Shaping a minibinder for a GNAT family acetyltransferase

A histidine sits on a helix of our target, a GNAT family N-acetyltransferase, beside a short strand and amid several arginines. An 85-residue minibinder lays its sheet across this patch.

The target sequence is: MRLFRAQPRIALAGAEEAAAIAGLYSRAWDRHRGRLDERLIADQTPAAEEVSAWLNGGFEVFTASLEGALAGVVRCSFPTGTCMVDRMAVDPDRHNAGVGRAMAEHAIARARRAGVTKVWVQATPKLEDVVQLYRSLGFRESGHLRAHYWGEDVTLMELPL

The starting binder is: MVTYEAYMFAELKDEDGEYVSFFKIIEEEEDIDEDDEEAVEEGREEFEEEVLEFLEEYVEKNKPILMKIRWYVNGELVSIYVKVN

Co-folded model of the target and the binder:
Amino acid sequence: MRLFRAQPRIALAGAEEAAAIAGLYSRAWDRHRGRLDERLIADQTPAAEEVSAWLNGGFEVFTASLEGALAGVVRCSFPTGTCMVDRMAVDPDRHNAGVGRAMAEHAIARARRAGVTKVWVQATPKLEDVVQLYRSLGFRESGHLRAHYWGEDVTLMELPL
Amino acid sequence: MVTYEAYMFAELKDEDGEYVSFFKIIEEEEDIDEDDEEAVEEGREEFEEEVLEFLEEYVEKNKPILMKIRWYVNGELVSIYVKVN
Repeated sequence: MRLFRAQPRIALAGAEEAAAIAGLYSRAWDRHRGRLDERLIADQTPAAEEVSAWLNGGFEVFTASLEGALAGVVRCSFPTGTCMVDRMAVDPDRHNAGVGRAMAEHAIARARRAGVTKVWVQATPKLEDVVQLYRSLGFRESGHLRAHYWGEDVTLMELPL
Repeated sequence: MVTYEAYMFAELKDEDGEYVSFFKIIEEEEDIDEDDEEAVEEGREEFEEEVLEFLEEYVEKNKPILMKIRWYVNGELVSIYVKVN
């Protein structure tokens, strides 16, 4: 009998992290080149300046760290009494450490404190790991949009609160 | 073979009043026939007792605002425990 443990630490991103976060997006999305439209990849790999705009704007951006090193990022916004989660990226060198799940749990806890009616995401079905992650947290598919994002379908998934 | 998993999420406040969370995975594999429902349930109960004992120690030491455990058997979510302090 063996117990295996992972301890991601999740917190609100600091403004000084913008460049590191942009680098993480680039590393996380590089594996999808040739599989997804390059315009989609470009949208998902923001420059540091765009990340800085999120941090100074109406978004809450959370980072995950393992042993003090950046391992993941996710973005939250609160449109019209809901919590939308997007822009999740996990360092490809830190897979199987529970980073994505930990960030999603943090976002859910934040949404509950805000008193919103649901947490929701848009996921490209080809990103099967992302869809499975949210499903494992109790999110349910509530809609499907064909060829919605640079030719890719988008699945809407929701967790009522 | 049956795999039991506990995905533990804890939320605390840091010295600046900001919310910080920690996440931990505990898992155990048992040499149990997955079709033997009684044996699977008994193993689940033993696993849960072990994890809850660990949880009590963690809560006493760290005083989290929120604790959540998602319990899984062979990758399927079977229950959620939530405690708010």

All structures and binding outcomes here are computed predictions, not measurements.

The binder's second strand pairs with the target's backbone at Pro8 and Ile10, while its first and third strands face the helix carrying the target's His106. Each design is compared with the parent sequence, meaning the best one so far.

What does F22N do to binding? It is predicted to impair it severely. The binder's Phe22, on the second strand, rests against the target's Arg9, and with asparagine there is no reliable bound arrangement. A short, neutral amide probably cannot replace that contact.

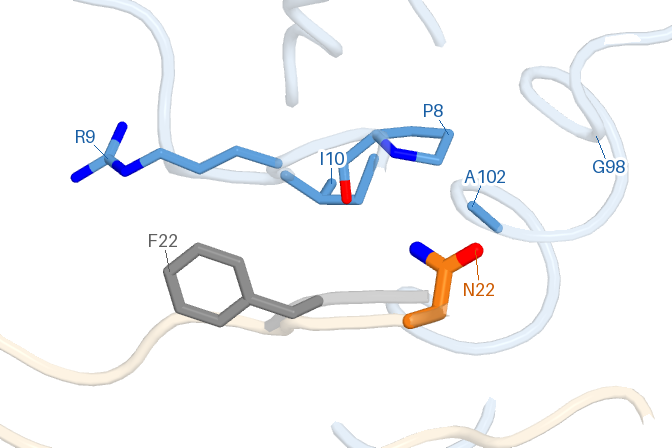
F22N laid onto the parent's pose near target Pro8, Arg9 and Ile10, with the old side chain gray, the new one orange and target residues blue. Here and below, any dashes link polar atoms that lie close in one sampled model; a bond that most other predictions lack is treated as absent in the text.

How does F22A affect affinity? Predicted affinity decreases. Alanine only grazes the target's Pro8 and Arg9, and the binder's Val20 also loses contact with Arg9. Removing the ring seems to leave that arginine without a partner.

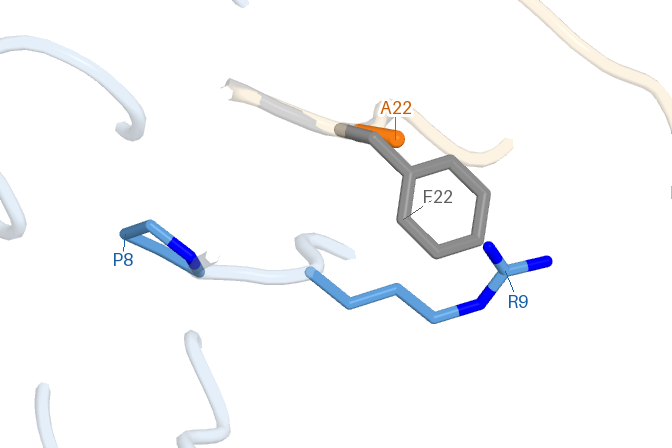
F22A beside target Pro8 and Arg9.

Is a design with E11D, E18F and F22L predicted to bind more strongly? No, it appears far weaker and finds no dependable placement. In the parent sequence, Glu11 forms a salt bridge with target Arg113, Glu18 skims target Leu12, and Phe22 meets target Arg9. Shortening the acid at position 11 could strain its bridge, but the three effects cannot be separated.

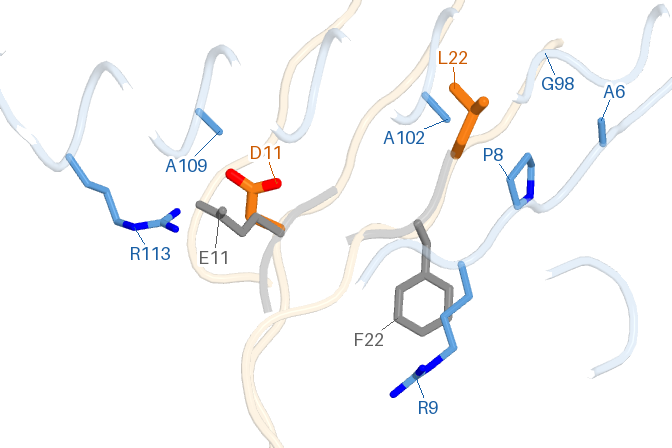
F22L and E11D laid onto the parent's pose, near target Arg9 and Arg113.

Does binding go down after R70D? No, the prediction goes up, and this becomes the parent sequence. On the binder's third strand, Arg70 pairs with target Glu105 and hydrogen bonds to the backbone of target Leu137. Aspartate trades these for a salt bridge with target Arg101, a pairing that apparently outweighs both the losses and the like charge of Glu105 nearby.

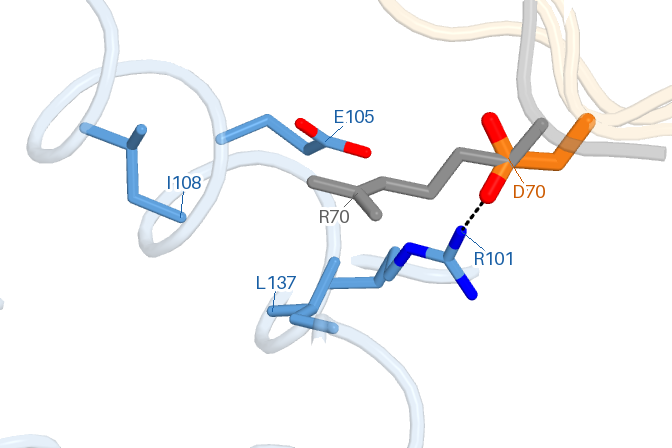
R70D among target Arg101, Glu105 and Leu137.

What does E28K mean for binding? It has no clear predicted effect and is not kept. Binder position 28 shifts from target Arg2 to Met1, which the binder's Phe47 and Glu50 now also touch. Neither side chain makes a salt bridge, perhaps explaining why reversing the charge matters little.

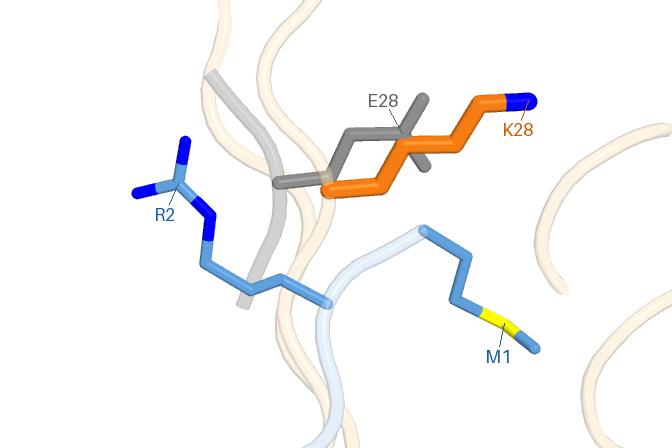
E28K beside target Met1 and Arg2.

What happens to affinity with K68Y? Computed affinity falls sharply. The binder's Lys68, on the third strand, forms a salt bridge with target Glu105, whereas tyrosine hydrogen bonds to target Arg112. The positive charge probably matters because the binder's Asp70 now lies close to that same glutamate.

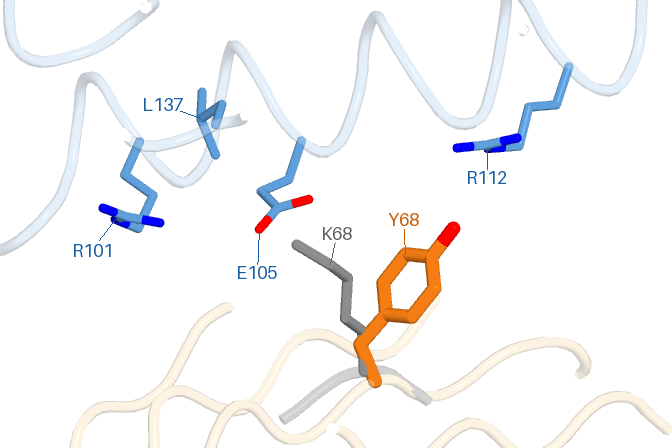
K68Y with target Arg101, Glu105 and Arg112.

Is I25L expected to bind more tightly? No, it appears weaker. The binder's Ile25 lightly brushes the target's Leu3, Phe4, Arg5 and Gly98, and leucine loses the touch on Gly98. Such faint contacts explain little, though isoleucine's branching near the backbone may suit a strand better.

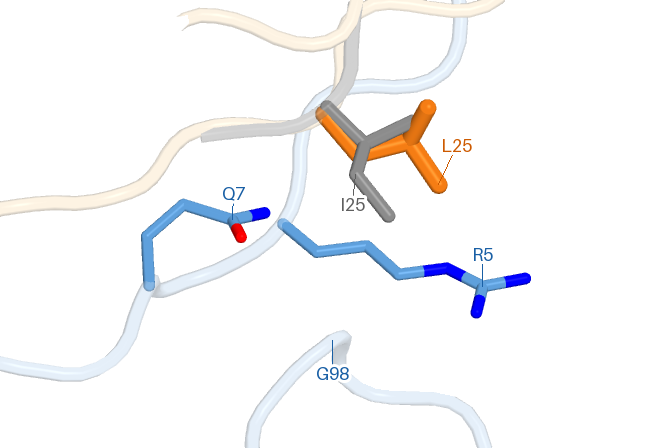
I25L near target Arg5, Gln7 and Gly98.

Does binding drop with V20T, S21E and E27Y together? Yes, it is predicted to drop steeply, with no convincing complex. In the parent sequence, Val20 touches target Arg9, Glu27 pairs with the backbone of target Leu3, and Ser21 hydrogen bonds to target His106 and the backbone of Ile10. Glutamate may crowd the serine's spot, although any of the three could contribute.

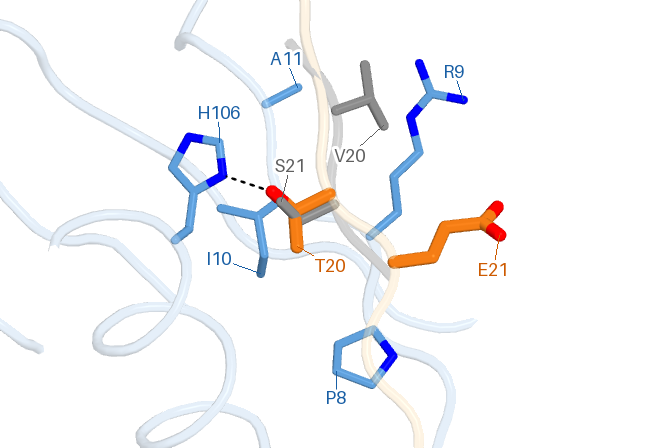
V20T and S21E near target Arg9, Ile10 and His106.

What do E18D, S21V and E27M do to binding? They greatly impair it in the prediction, leaving the binder's position uncertain. Valine lacks the hydroxyl that serine offers target His106. That is a plausible cause, but the binder residues beside target Leu12 and Leu3 change too.

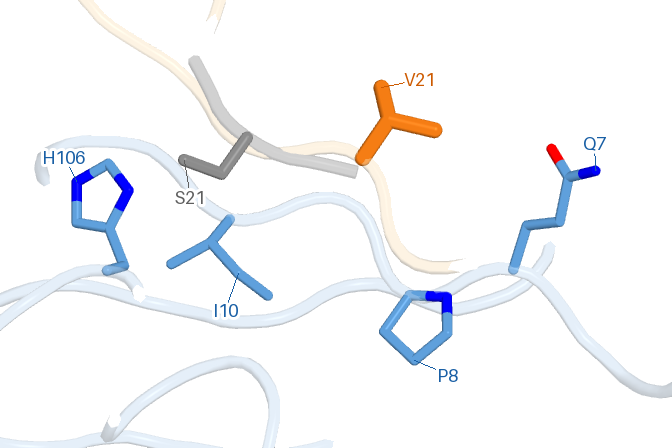
S21V laid onto the parent's pose, near target Ile10 and His106.

How does affinity respond to F9I? Modelled affinity plunges, and no trustworthy docking emerges. The binder's Phe9, on the first strand, lies across the target's Glu105, His106 and Ala109. Isoleucine is also hydrophobic, but probably lacks the reach and flat face to cover this stretch of helix.

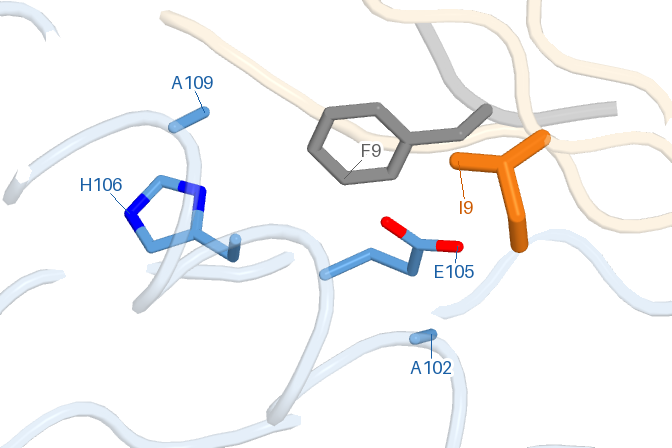
F9I facing target Glu105, His106 and Ala109.

Is F22E predicted to bind more strongly? Yes, and it joins R70D in the parent sequence. Where phenylalanine simply leans on target Arg9, glutamate forms a salt bridge, and the binder's Val20 gains contact with target Ala11. A complementary charge plausibly supplies what asparagine and alanine cannot.

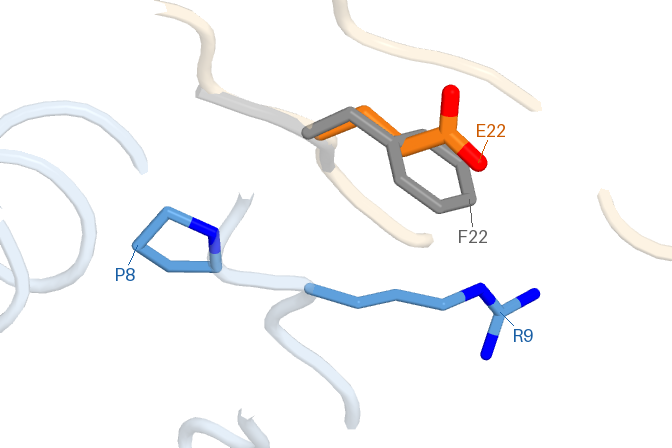
F22E beside target Pro8 and Arg9.

Does binding fall after F23L? No, it is predicted to stay level, and the parent sequence stands. Like phenylalanine, leucine pairs with the backbone of target Pro8 and nestles among the target's Pro8, Gly98, Arg101 and Ala102. This hollow does not seem to require an aromatic ring.

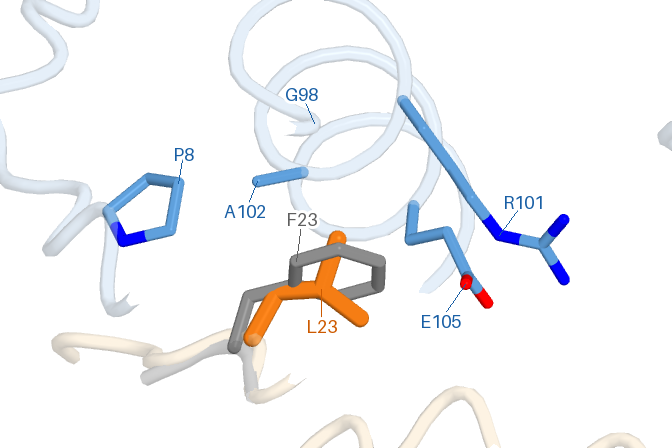
F23L among target Pro8, Gly98, Arg101 and Ala102.

What about S21W and binding? The mutation is predicted to impair it badly, leaving no well-defined complex. The binder's small Ser21 sits against target His106 while pairing with the backbone of target Ile10. Tryptophan's bulk probably forces the strands apart.

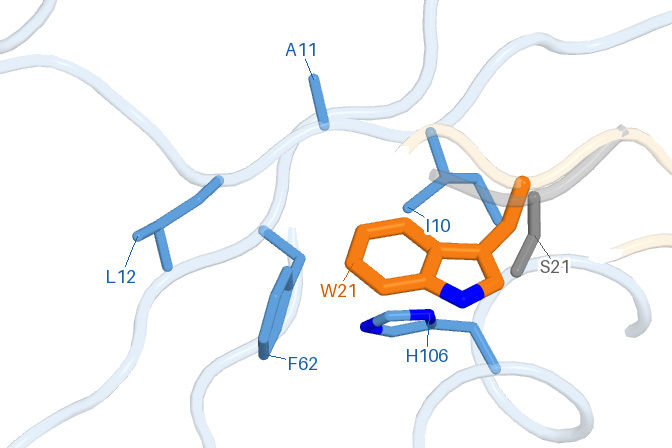
S21W near target Ile10, Leu12, Phe62 and His106.

How do M8F, F23L and I25V affect affinity? There is no discernible predicted change, so they are not adopted. Binder position 8 has no lasting target contact either way, and Leu23 preserves the existing ones. Val25 exchanges a backbone hydrogen bond with target Phe4 for contact with target Arg5. The binder's Tyr7 gains a hydrogen bond to that arginine while its Val20 leaves target Ala11, so gains and losses may cancel.

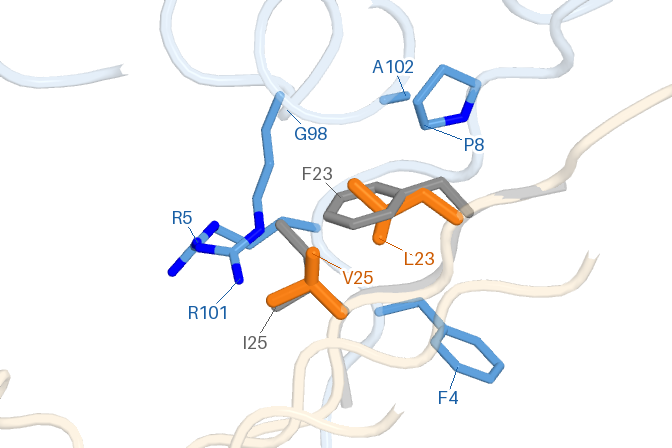
F23L and I25V with target Phe4, Arg5, Pro8 and Arg101.

Is E27D expected to strengthen binding? No, it appears comparable and is set aside. The binder's Glu27 makes a salt bridge with target Arg5 and a backbone hydrogen bond with target Arg2. Aspartate keeps only the bridge, which seems sufficient here.

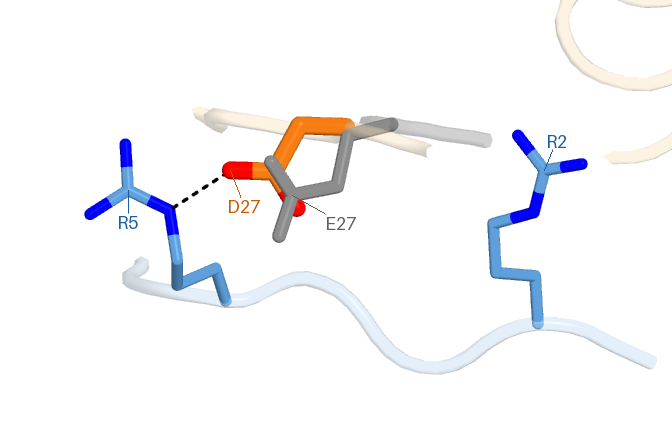
E27D beside target Arg2 and Arg5.

Does binding decline with F9Y? Yes, predicted binding goes down. Tyrosine covers the same target residues as phenylalanine, Glu105, His106 and Ala109, so the contacts do not explain the loss. Partly burying a hydroxyl without a partner is one possible cost.

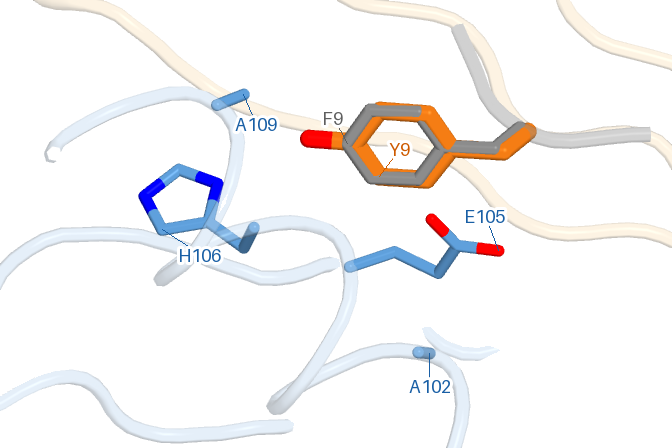
F9Y facing target Glu105, His106 and Ala109.

What do F23L, K24F and I25V do to binding? They are predicted to improve it, and all three enter the parent sequence. The binder's Phe24 gives up lysine's hydrogen bond to target Gln7 but lies against both Gln7 and target Phe4. Val25 moves its backbone pairing from target Phe4 to Arg5 and Ala6, while Leu23 holds its place. The binder's Glu22 adds a hydrogen bond to target Gln7, though its Val20 and Glu28 lose contacts. Since F23L and I25V make little difference alongside M8F, K24F is a likely contributor, but it is never tested alone.

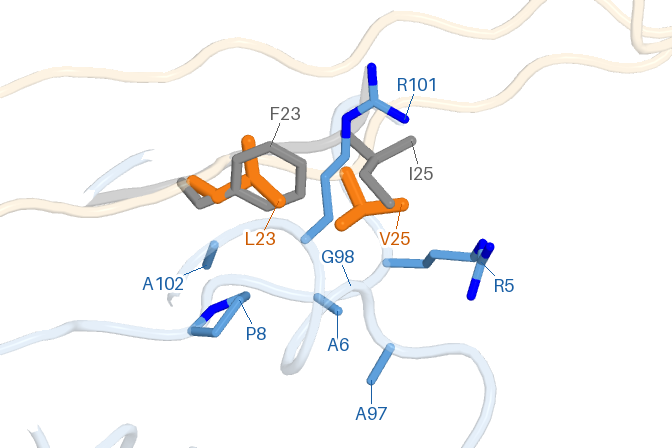
F23L and I25V with target Arg5, Ala6, Pro8 and Arg101.

What is the effect of L23Y on affinity? Predicted affinity decreases greatly, so leucine stays. Tyrosine keeps the backbone bond to target Pro8 and adds a hydrogen bond to target Arg101, but loses contact with target Gly98. The binder's Glu22 and Val25 also shed contacts. Because phenylalanine fits here in earlier designs, the hydroxyl may be what unsettles the strand.

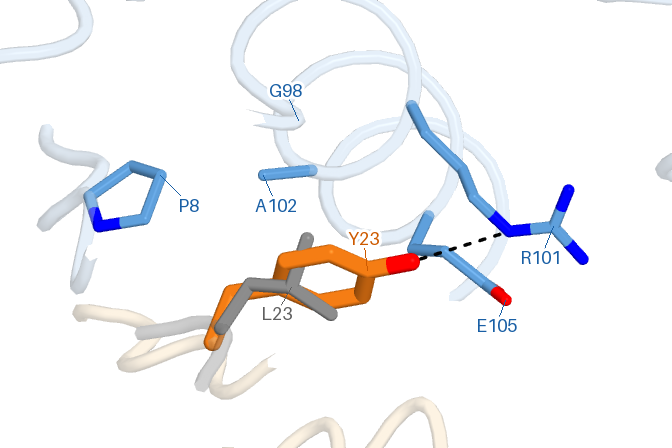
L23Y among target Pro8, Gly98, Arg101 and Ala102.

The best design overall carries F22E, F23L, K24F, I25V and R70D. It is predicted to bind far better than the starting binder, with a confidently modelled interface.

Its sequence is: MVTYEAYMFAELKDEDGEYVSELFVIEEEEDIDEDDEEAVEEGREEFEEEVLEFLEEYVEKNKPILMKIDWYVNGELVSIYVKVN

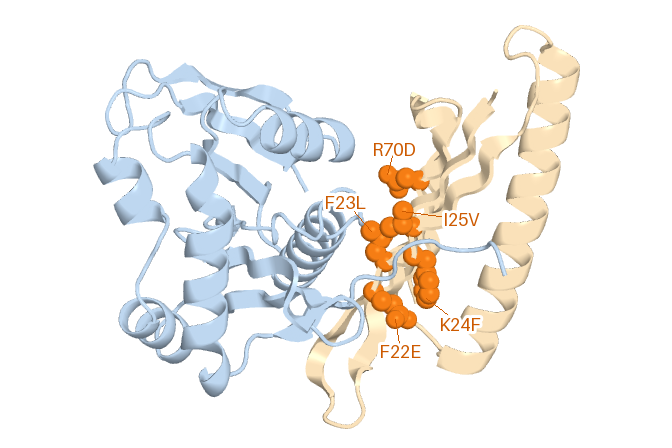
The whole final complex, with the target pale blue, the binder pale orange and side chains that differ from the start as orange spheres.

Against this target, the predictions favor a binder strand that pairs with the target's backbone between Arg5 and Ile10. Along that strand, they favor a small serine at 21 for target His106, glutamate at 22 for target Arg9, and leucine or phenylalanine at 23 for the hollow by target Pro8 and Ala102. The binder's Phe24 and Val25 do well together with Leu23, and either acid at 27 serves target Arg5. Over the target's helix, the preferred binder residues are Phe9 against His106, Lys68 opposite Glu105 and Asp70 opposite Arg101.

The predictions argue against bulk at binder position 21, small neutral residues at 22, leucine at 25, isoleucine at 9, and tyrosine at 9, 23 or 68. Broadly, they reward acids that reach the target's arginines, with closely fitting nonpolar side chains between them.